A phenylalanine followed at once by a proline, on a strand next to a short helix, is the landmark to find first on this protein. The target is a PH domain-containing protein from Hyphomicrobiales, possibly one domain of a longer chain.

Target sequence: MASIQEAPSKLVLKAGSTTLTFDKDSGKAILQQKMLLWNKKPVEFPLSEIDDIAVKSDVDGMSGAPIHHSVMHRRNGEITVLTTEEAKDAAETVKKLRGFVGLQS

The landmark is Phe45 and Pro46. Nearby lie the helix residues Leu47, Ser48 and Glu49, the basic pair Arg74 and Arg75, and a loop carrying Lys24 and Asp25. The surface therefore offers greasy patches, exposed backbone and charges of both signs.

The binder is a nanobody, a single antibody domain that usually grips through three loops, CDR1 to CDR3. Its residues are numbered sequentially along the chain, not by an antibody scheme. Both the structures and the verdicts here come from a computer model judging predicted interfaces; nothing has been measured.

Starting binder: QVQLQESGGGLVQPGGSLRLSCAASGSTSSIDAMGWYRQVPGKERELVATIGRSGREVFADSARGRFTISRGNAKNTVYLQMNNLKPEDTAVYYCWSYSDSSGTEGTWGQGTQVTVSS

Computed backbone of the complex, before any changes:
């Protein structure tokens, strides 16, 4: 479902309708989310605005099943980049994103 | 409105060090990140380092381990300490500031020349 393509200066995550790009040459993150029939305007922000990337675990209110989110924390809010029932996939995504932007484990 | 003023550029021999300073004035309370980009003629501006309001630092791979970035106590000044300079570090260095409320472009200084040559 989710895929990460990584190069020395660029990482691209594709998960469902979300494409997240980390670009060390421009110093920015670029977030594109497709909603309904409209593409949202891409959101760009500096990589240094990302204070943390972590797993957020929850329980689906409808099914009662555990759900796990890979979440970027910014000063002005959270961005969820992956939601999955597989805890390992959420954690692996967080690990790769953190490693790329230089967040310590 | 924010205005940025760089200082500290100049000519230095390979292996040398320089410290760049950037002072912000104007509406500085809204600044969420500050940092440095550089541009070699014929190429696009590229990241050197940025520092966010929380203190998180991001470096280009070419700068990691050789450069450090810091902010002054009032968070209106950013410094770039450049060590073990190489000829490929020669560029115009631009101060940059970002406010989440003002959009994605941020604000640029006028630039300061750094030249690394024997």
């Amino acid at each position: 479902m989710a895929s990460i393509q990584e190069a020395p200066s660029k990482l691209v995550l594709k998960a469902g309708s979300t494409t997240l790009t980390f670009d060390k040459d421009s110093g920015k993150a670029i977030l594109q989310q497709k909603m309904l029939l409209w593409n949202k305007k891409p959101v760009e922000f500096p990589l240094s605005e990302i204070d943390d990337i972590a797993v957020k675990s929850d329980v689906d209110g409808m099914s009662g099943a555990p759900i796990h989110h890979s979440v970027m924390h910014r000063r002005n809010g959270e961005i969820t980049v992956l939601t999955t029932e597989e805890a390992k996939d959420a954690a692996e995504t967080v690990k790769k994103l953190r490693g790329f932007v230089g967040l310590q484990s | 409105q924010v205005q940025l003023q760089e200082s500290g550029g100049g000519l230095v021999q390979p292996g040398g060090s320089l410290r760049l300073s950037c002072a912000a004035s104007g509406s500085t309370s809204s600044i969420d990140a500050m940092g440095w980009y550089r541009q070699v003629p014929g190429k696009e501006r590229e990241l050197v380092a940025t520092i966010g309001r929380s203190g998180r630092e991001v470096f280009a791979d070419s700068a990691r381990g050789r450069f450090t970035i810091s902010r002054g106590n009032a968070k209106n000044t950013v410094y770039l300490q450049m060590n073990n300079l190489k000829p490929e570090d020669t560029a115009v260095y631009y101060c940059w500031s970002y406010s989440d409320s003002s959009g994605t472009e941020g604000t640029w200084g006028q630039g300061t020349q750094v030249t690394v040559s024997s």

The model offers no trustworthy placement for this starting binder, so its contacts cannot yet be read. Each candidate below is compared with the running best, which at first is this sequence.

The first candidate combines Arg53Asn and Ser54Asn in CDR2 with Tyr98Leu in CDR3. What the old residues touch is unknown. With the three substitutions in place, the binder appears to underperform the running best, which stays unchanged. The new pose is no more reliable, so the contacts offer no explanation, and the three effects cannot be separated.

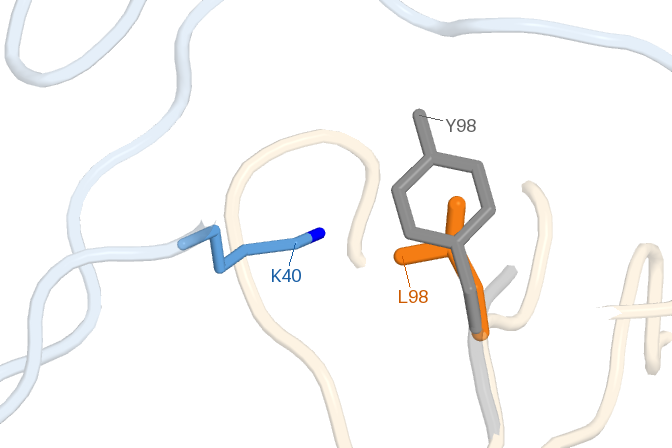
Close-up of Tyr98Leu, with the old side chain in gray, the new one in orange and target residue Lys40 in blue. Each close-up shows one of several predicted models, with close polar atoms joined by dashes; the text counts only contacts that most of the models share.

The next candidate is Ala33Gly in CDR1, which removes a single methyl group. Ala33 has no readable contact. Scored against the running best, the variant is judged worse in predicted binding, and it is dropped. Glycine makes a chain more flexible, which may cost some order in the loop, but no contact confirms this.

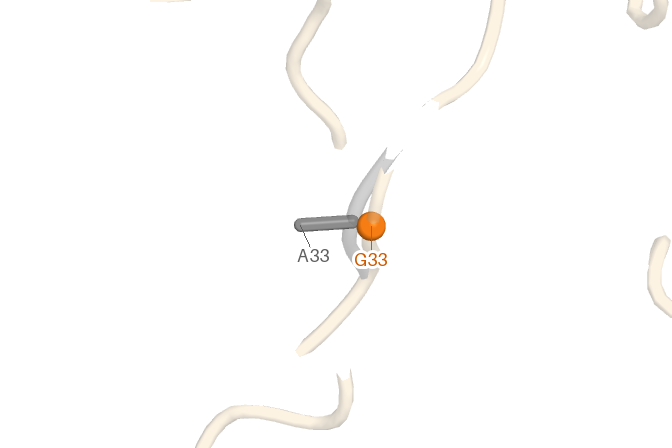
Close-up of Ala33Gly, with no target residue near enough to be drawn.

Gly52Leu puts a bulky greasy side chain in CDR2 where there was none. Again the old contacts are unknown. Against the running best, Gly52Leu likely loses on binding, so Gly52 stays. Added bulk at this position may be hard to accommodate, though the model gives no dependable pose to check.

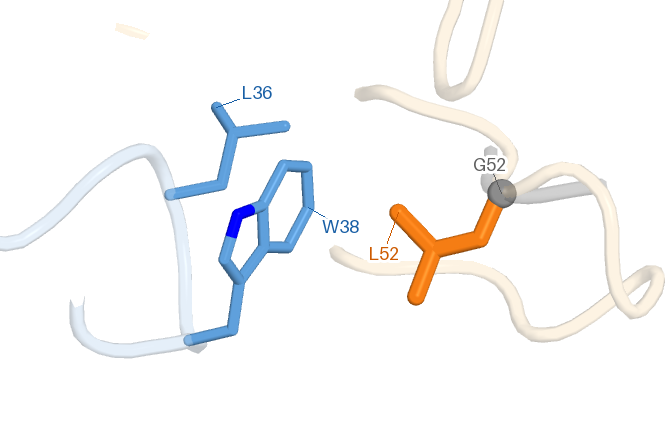
Close-up of Gly52Leu, with target residues Leu36 and Trp38 drawn.

Asp100Ala, in CDR3, deletes a negative charge whose partner, if any, is not yet visible. The predicted change in binding for Asp100Ala is a decrease, and Asp100 is kept. Losing the charge is the obvious suspect, but the contacts cannot yet support it.

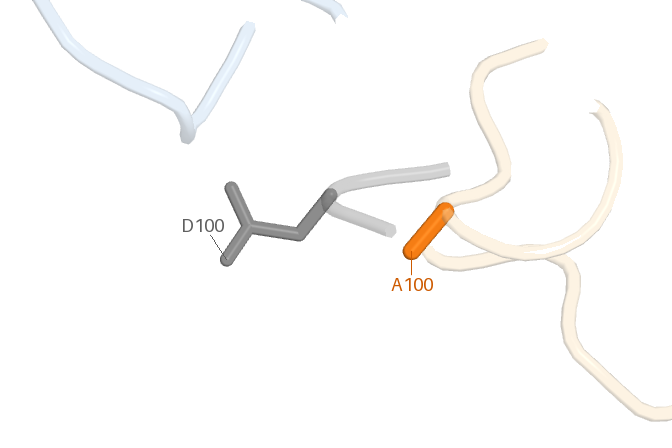
Close-up of Asp100Ala, with no target residue near enough to be drawn.

Tyr98Trp returns to CDR3 and exchanges one aromatic side chain for a larger one. Tyr98 has no readable contact. As long as Tyr98Trp is included, the binder is predicted to outbind the running best, and it becomes the new running best. A usable pose now appears, with Trp98 lying against the target's Phe45, Pro46 and Glu49. The broader aromatic surface probably suits the greasy Phe45 and Pro46.

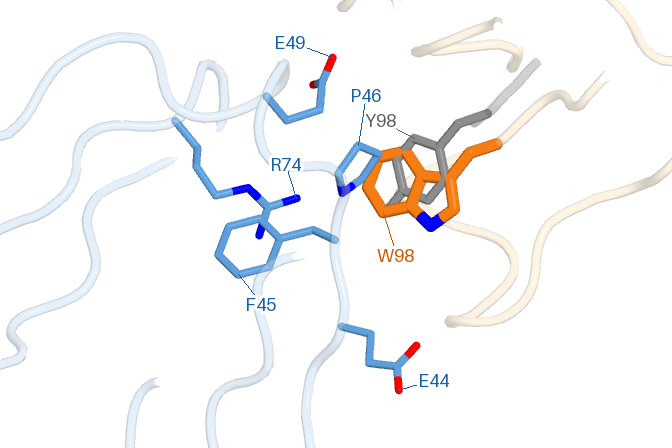
Close-up of Tyr98Trp, with target residues Glu44, Phe45, Pro46, Glu49 and Arg74 drawn.

With a pose to read, consider Val58Phe. Val58, at the end of CDR2, nestles against the target's Leu47 and Ser48. With Val58Phe in place, the binder appears to underperform the running best by a wide margin, and Val58 stays. The pose is lost. The larger ring may not fit these surroundings as they stand.

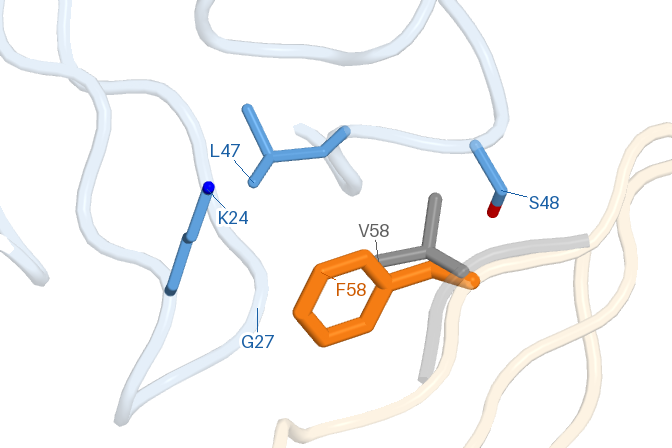
Close-up of Val58Phe, with target residues Lys24, Gly27, Leu47 and Ser48 drawn.

Thr50Ser is a gentle substitution in CDR2. Thr50 hydrogen-bonds to the target's Ser48, and serine keeps the hydroxyl while losing a methyl. The Thr50Ser variant is scored against the running best and its predicted binding is judged far worse, so Thr50 is retained. No reliable contacts remain, and the chemistry alone does not explain so large a drop.

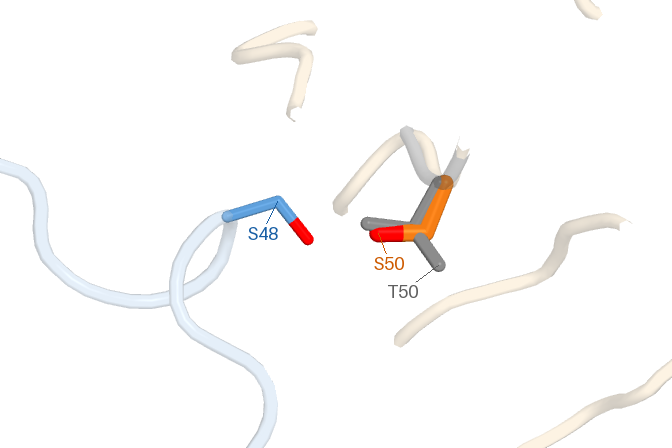
Close-up of Thr50Ser, with target residue Ser48 drawn.

Asp100Glu keeps the negative charge but lengthens the side chain. Asp100 now shows its partner, a salt bridge with the target's Arg74. Against the running best, Asp100Glu likely loses on binding, and heavily; Asp100 remains. The pose dissolves, perhaps because the extra length shifts the charge in this context.

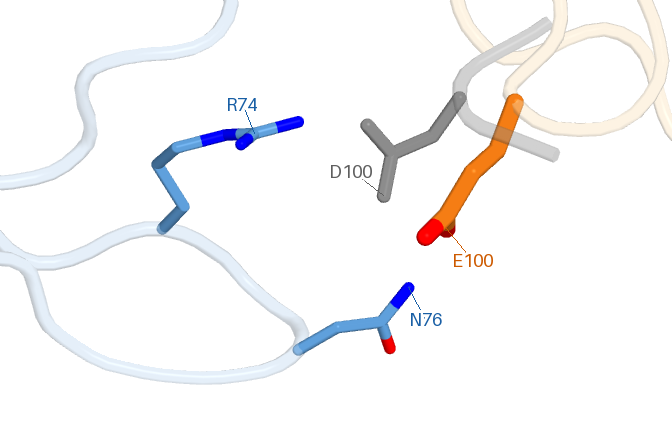
Close-up of Asp100Glu, with target residues Arg74 and Asn76 drawn.

The next candidate pairs Arg53Lys with Arg56Trp, both in CDR2. Arg53 hydrogen-bonds to Glu49 through its backbone, forms a salt bridge with the same residue, and rests on Arg75, though its charge sits near those of Arg74 and Arg75. The side chain of Arg56 hydrogen-bonds to the backbone of Leu47, Ile50 and Val101 and leans on Leu103. The predicted change in binding for the pair is a large decrease, and neither is kept. No contacts can be trusted afterwards. Tryptophan is unlikely to replace so many hydrogen bonds, but the pair does not show which substitution does the harm.

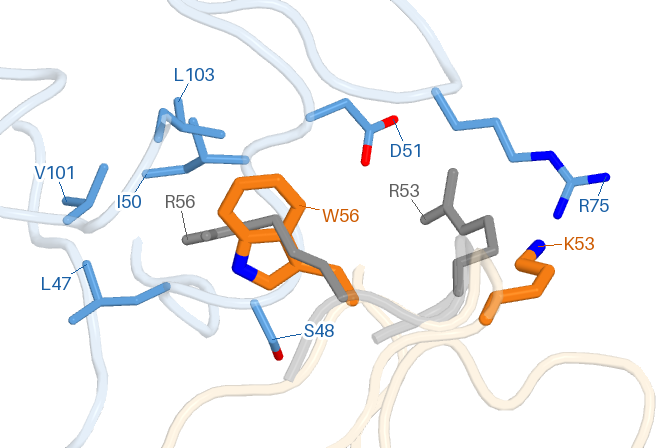
Close-up of Arg56Trp and Arg53Lys, with target residues including Leu47, Ile50, Arg75, Val101 and Leu103 drawn.

Now Thr50Ser comes back, joined by its neighbor Ile51Gln. Thr50 still hydrogen-bonds to Ser48, while Ile51 only grazes that residue. As long as both substitutions are included, the binder is predicted to outbind the running best, and both carry forward. Ser50 keeps the hydrogen bond and Gln51 grazes Ser48 as before; elsewhere, binder Glu46 now sits near the target's Asp25, a pairing of like charges. These contacts do not explain the gain. Since Thr50Ser loses alone, the credit belongs to the combination.

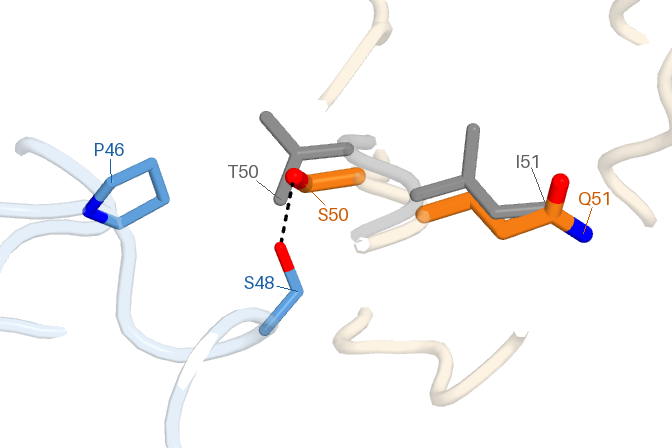
Close-up of Thr50Ser and Ile51Gln, with target residues Pro46 and Ser48 drawn.

Val58Phe is tried again on this new background, where Val58 still covers Leu47 and Ser48. With it in place, the binder appears to underperform the running best, again by far, and valine stays. The pose is lost once more, consistent with a ring too large for its present neighbors.

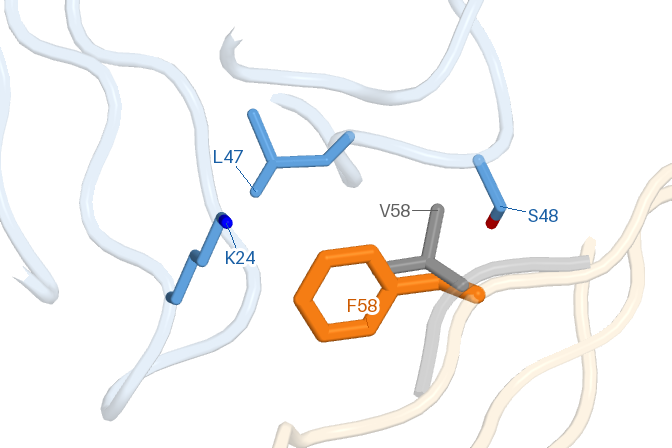
Close-up of Val58Phe, with target residues Lys24, Leu47 and Ser48 drawn.

A triple follows: Val58Phe, Asp100Glu and Thr104Ser. Val58 has the contacts just described, Asp100 bridges to Arg74 and now also hydrogen-bonds to Asn76, and Thr104 has no steady contact. The variant is scored against the running best and its predicted binding is judged far worse; all three are rejected. No pose survives to show how the substitutions interact.

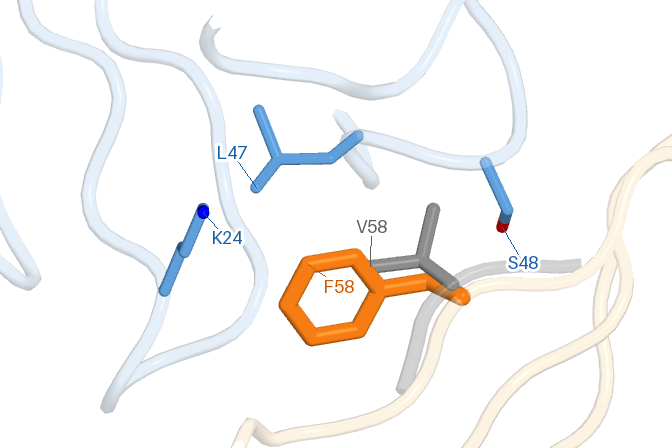
Close-up of Val58Phe, with target residues Lys24, Leu47 and Ser48 drawn.

Another triple works in CDR3: Trp98Tyr, Asp100Ala and Glu105Gln. Trp98 covers Phe45, Pro46 and Glu49, Asp100 holds Arg74 and Asn76, and Glu105 has only a glancing contact with Lys28. Against the running best, this candidate likely loses on binding by a wide margin, and nothing is carried forward. The triple gives up aromatic surface and two negative charges at once, so the blame cannot be divided.

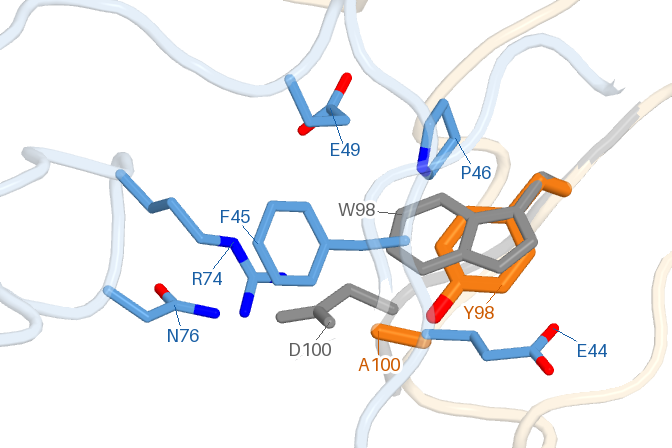
Close-up of Trp98Tyr and Asp100Ala, with target residues including Phe45, Pro46, Glu49, Arg74 and Asn76 drawn.

Asp100Ala alone makes a cleaner test, removing the side chain that reaches Arg74 and Asn76. The predicted change in binding is a large decrease, and Asp100 stays. Alanine can form neither the salt bridge nor the side-chain hydrogen bond, which is a likely reason for the loss.

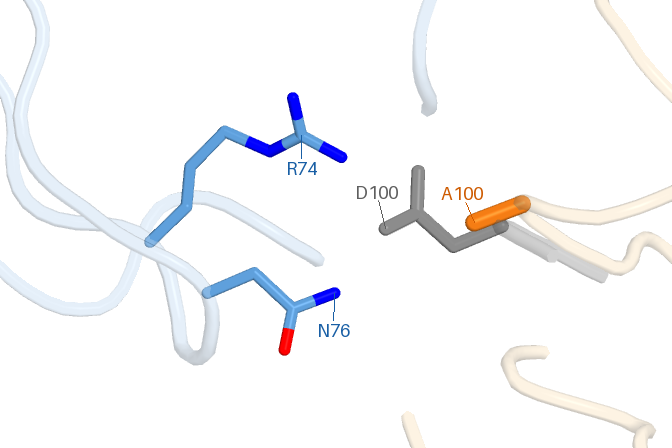
Close-up of Asp100Ala, with target residues Arg74 and Asn76 drawn.

Next, Ser30Pro in CDR1 accompanies Val58Phe. Ser30 has no steady contact with the target, and Val58 lies against Leu47 and Ser48. As long as both are included, the binder is predicted to fall far short of the running best, so neither is kept. Val58Phe already loses alone on this background, so the result says little about Ser30Pro.

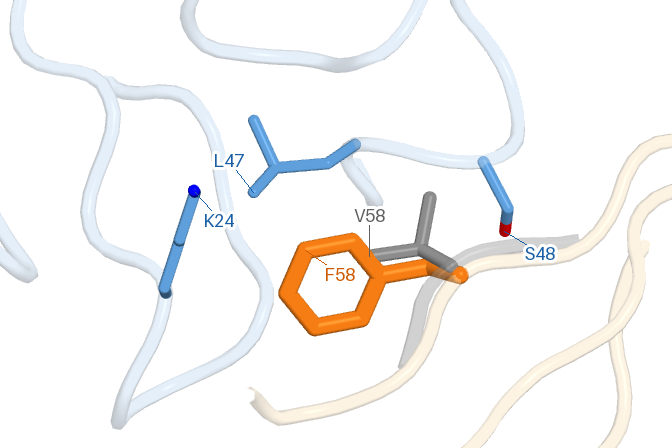
Close-up of Val58Phe, with target residues Lys24, Leu47 and Ser48 drawn.

Arg56Gln, Trp98Asn and Glu105Asp come together. Arg56 serves the backbone of Leu47, Ile50 and Val101 and touches Leu103; Trp98 covers Phe45 and Pro46; Glu105 grazes Lys28. With these in place, the binder appears to underperform the running best by far, and all three are dropped. Asparagine offers no aromatic surface and glutamine is shorter than arginine; either change could contribute.

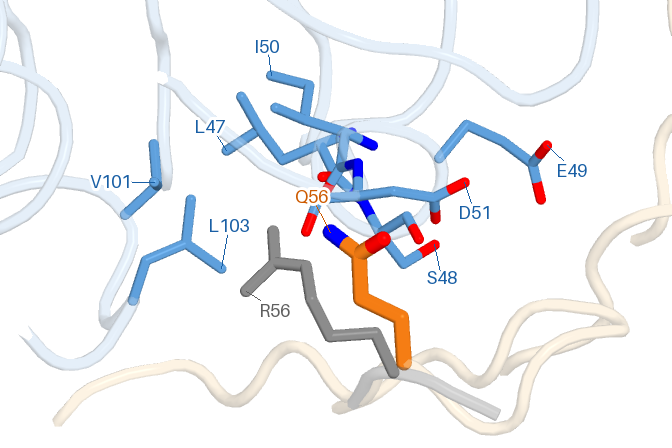
Close-up of Arg56Gln, with target residues including Leu47, Ile50, Asp51, Val101 and Leu103 drawn.

Gly52Gln revisits the CDR2 glycine, whose backbone hydrogen-bonds to the target's Ser48. The variant is scored against the running best and its predicted binding is judged far worse, so glycine stays. A side chain here may crowd the close backbone contact.

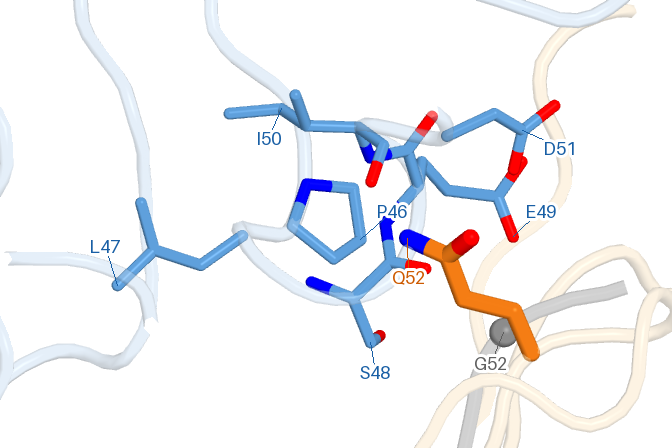
Close-up of Gly52Gln, with target residues including Leu47, Ser48, Glu49 and Asp51 drawn.

Arg53Tyr, Val58Phe and Asp100Glu are now combined. Arg53 bridges to Glu49 but sits near Arg74 and Arg75; Val58 covers Leu47 and Ser48; Asp100 holds Arg74 and Asn76. Against the running best, the trio likely wins on binding, and all three carry forward. Tyr53 keeps the backbone hydrogen bond to Glu49 and the contact with Arg75. Phe58 spreads over Lys24, Leu47, Ser48 and Val101, while Glu100 keeps both polar contacts and also rests on Asn76. Binder Asp32 gains a salt bridge with Arg75. Removing the positive charge of Arg53 from beside two arginines may help, but only the trio as a whole earns the credit.

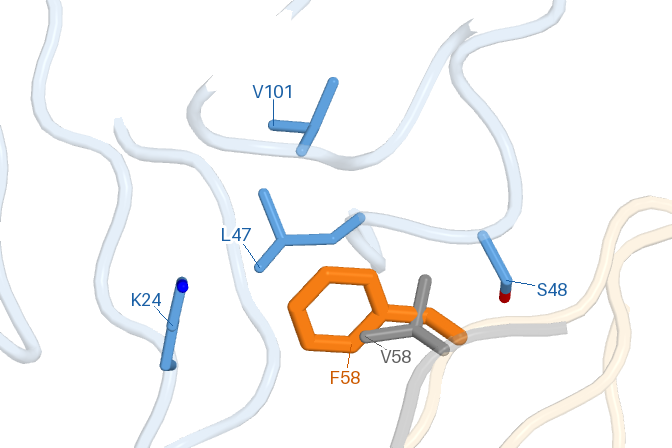
Close-up of Val58Phe, with target residues Lys24, Leu47, Ser48 and Val101 drawn.

Gly52Asp and Phe58Leu form the next candidate. Gly52 gives its backbone hydrogen bond to Ser48, and Phe58 has the broad contact just described. The predicted change in binding is a large decrease, and both are rejected. Leucine offers less surface than phenylalanine, and aspartate adds bulk and charge where glycine has neither; the pair leaves their shares unresolved.

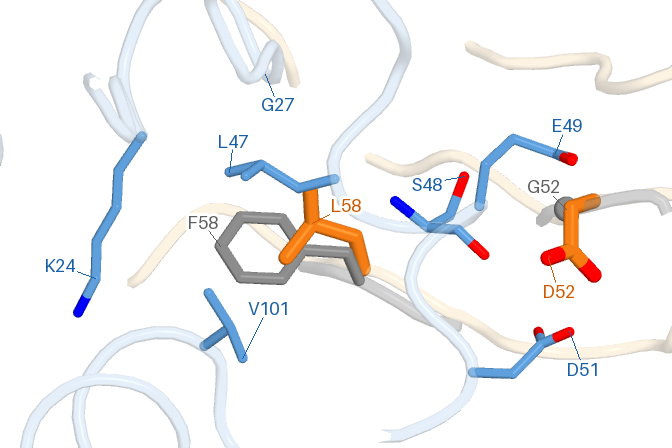
Close-up of Phe58Leu and Gly52Asp, with target residues including Lys24, Leu47, Ser48, Glu49 and Val101 drawn.

The overall best is therefore the candidate that joins Arg53Tyr, Val58Phe and Asp100Glu to the earlier Tyr98Trp, Thr50Ser and Ile51Gln. Its predicted binding is far better than the starting binder's, with moderate confidence in the interface.

Final binder: QVQLQESGGGLVQPGGSLRLSCAASGSTSSIDAMGWYRQVPGKERELVASQGYSGREFFADSARGRFTISRGNAKNTVYLQMNNLKPEDTAVYYCWSWSESSGTEGTWGQGTQVTVSS

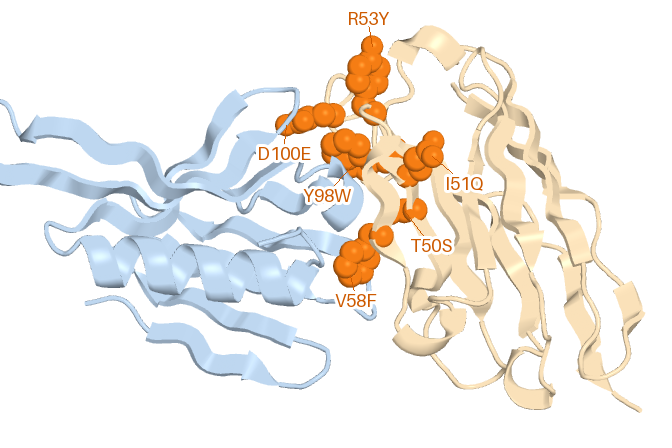
The whole final complex, with the target in pale blue, the binder in pale orange and the side chains that differ from the start as orange spheres.

What does this target want from a binder? The predictions favor a large aromatic at position 98, where tryptophan covers Phe45 and Pro46; its gain over tyrosine is seen in isolation. Position 100 needs an acid facing Arg74 and Asn76. Alanine alone loses there twice, and glutamate succeeds only alongside Tyr53 and Phe58.

In CDR2, position 52 is best left as glycine: leucine and glutamine each lose alone, and aspartate loses in company. Position 58 wants a greasy side chain against Leu47 and Ser48, but phenylalanine pays off only with its two partners. Position 50 wants a hydroxyl for Ser48, with serine favored only beside Gln51. Arg56 looks worth keeping for its hydrogen bonds to target backbone, although its replacements were never tested alone. Tyrosine suits position 53 in the final combination.

Charge should be matched to its surroundings: acids toward Arg74, Arg75 and Lys24, the last met by binder Asp61. Glu46 near the target's Asp25 remains a possible weak point, untested here. The broader lesson is to avoid judging a substitution apart from its background, because Thr50Ser, Val58Phe and Asp100Glu are all predicted to fail alone and to succeed in the right company.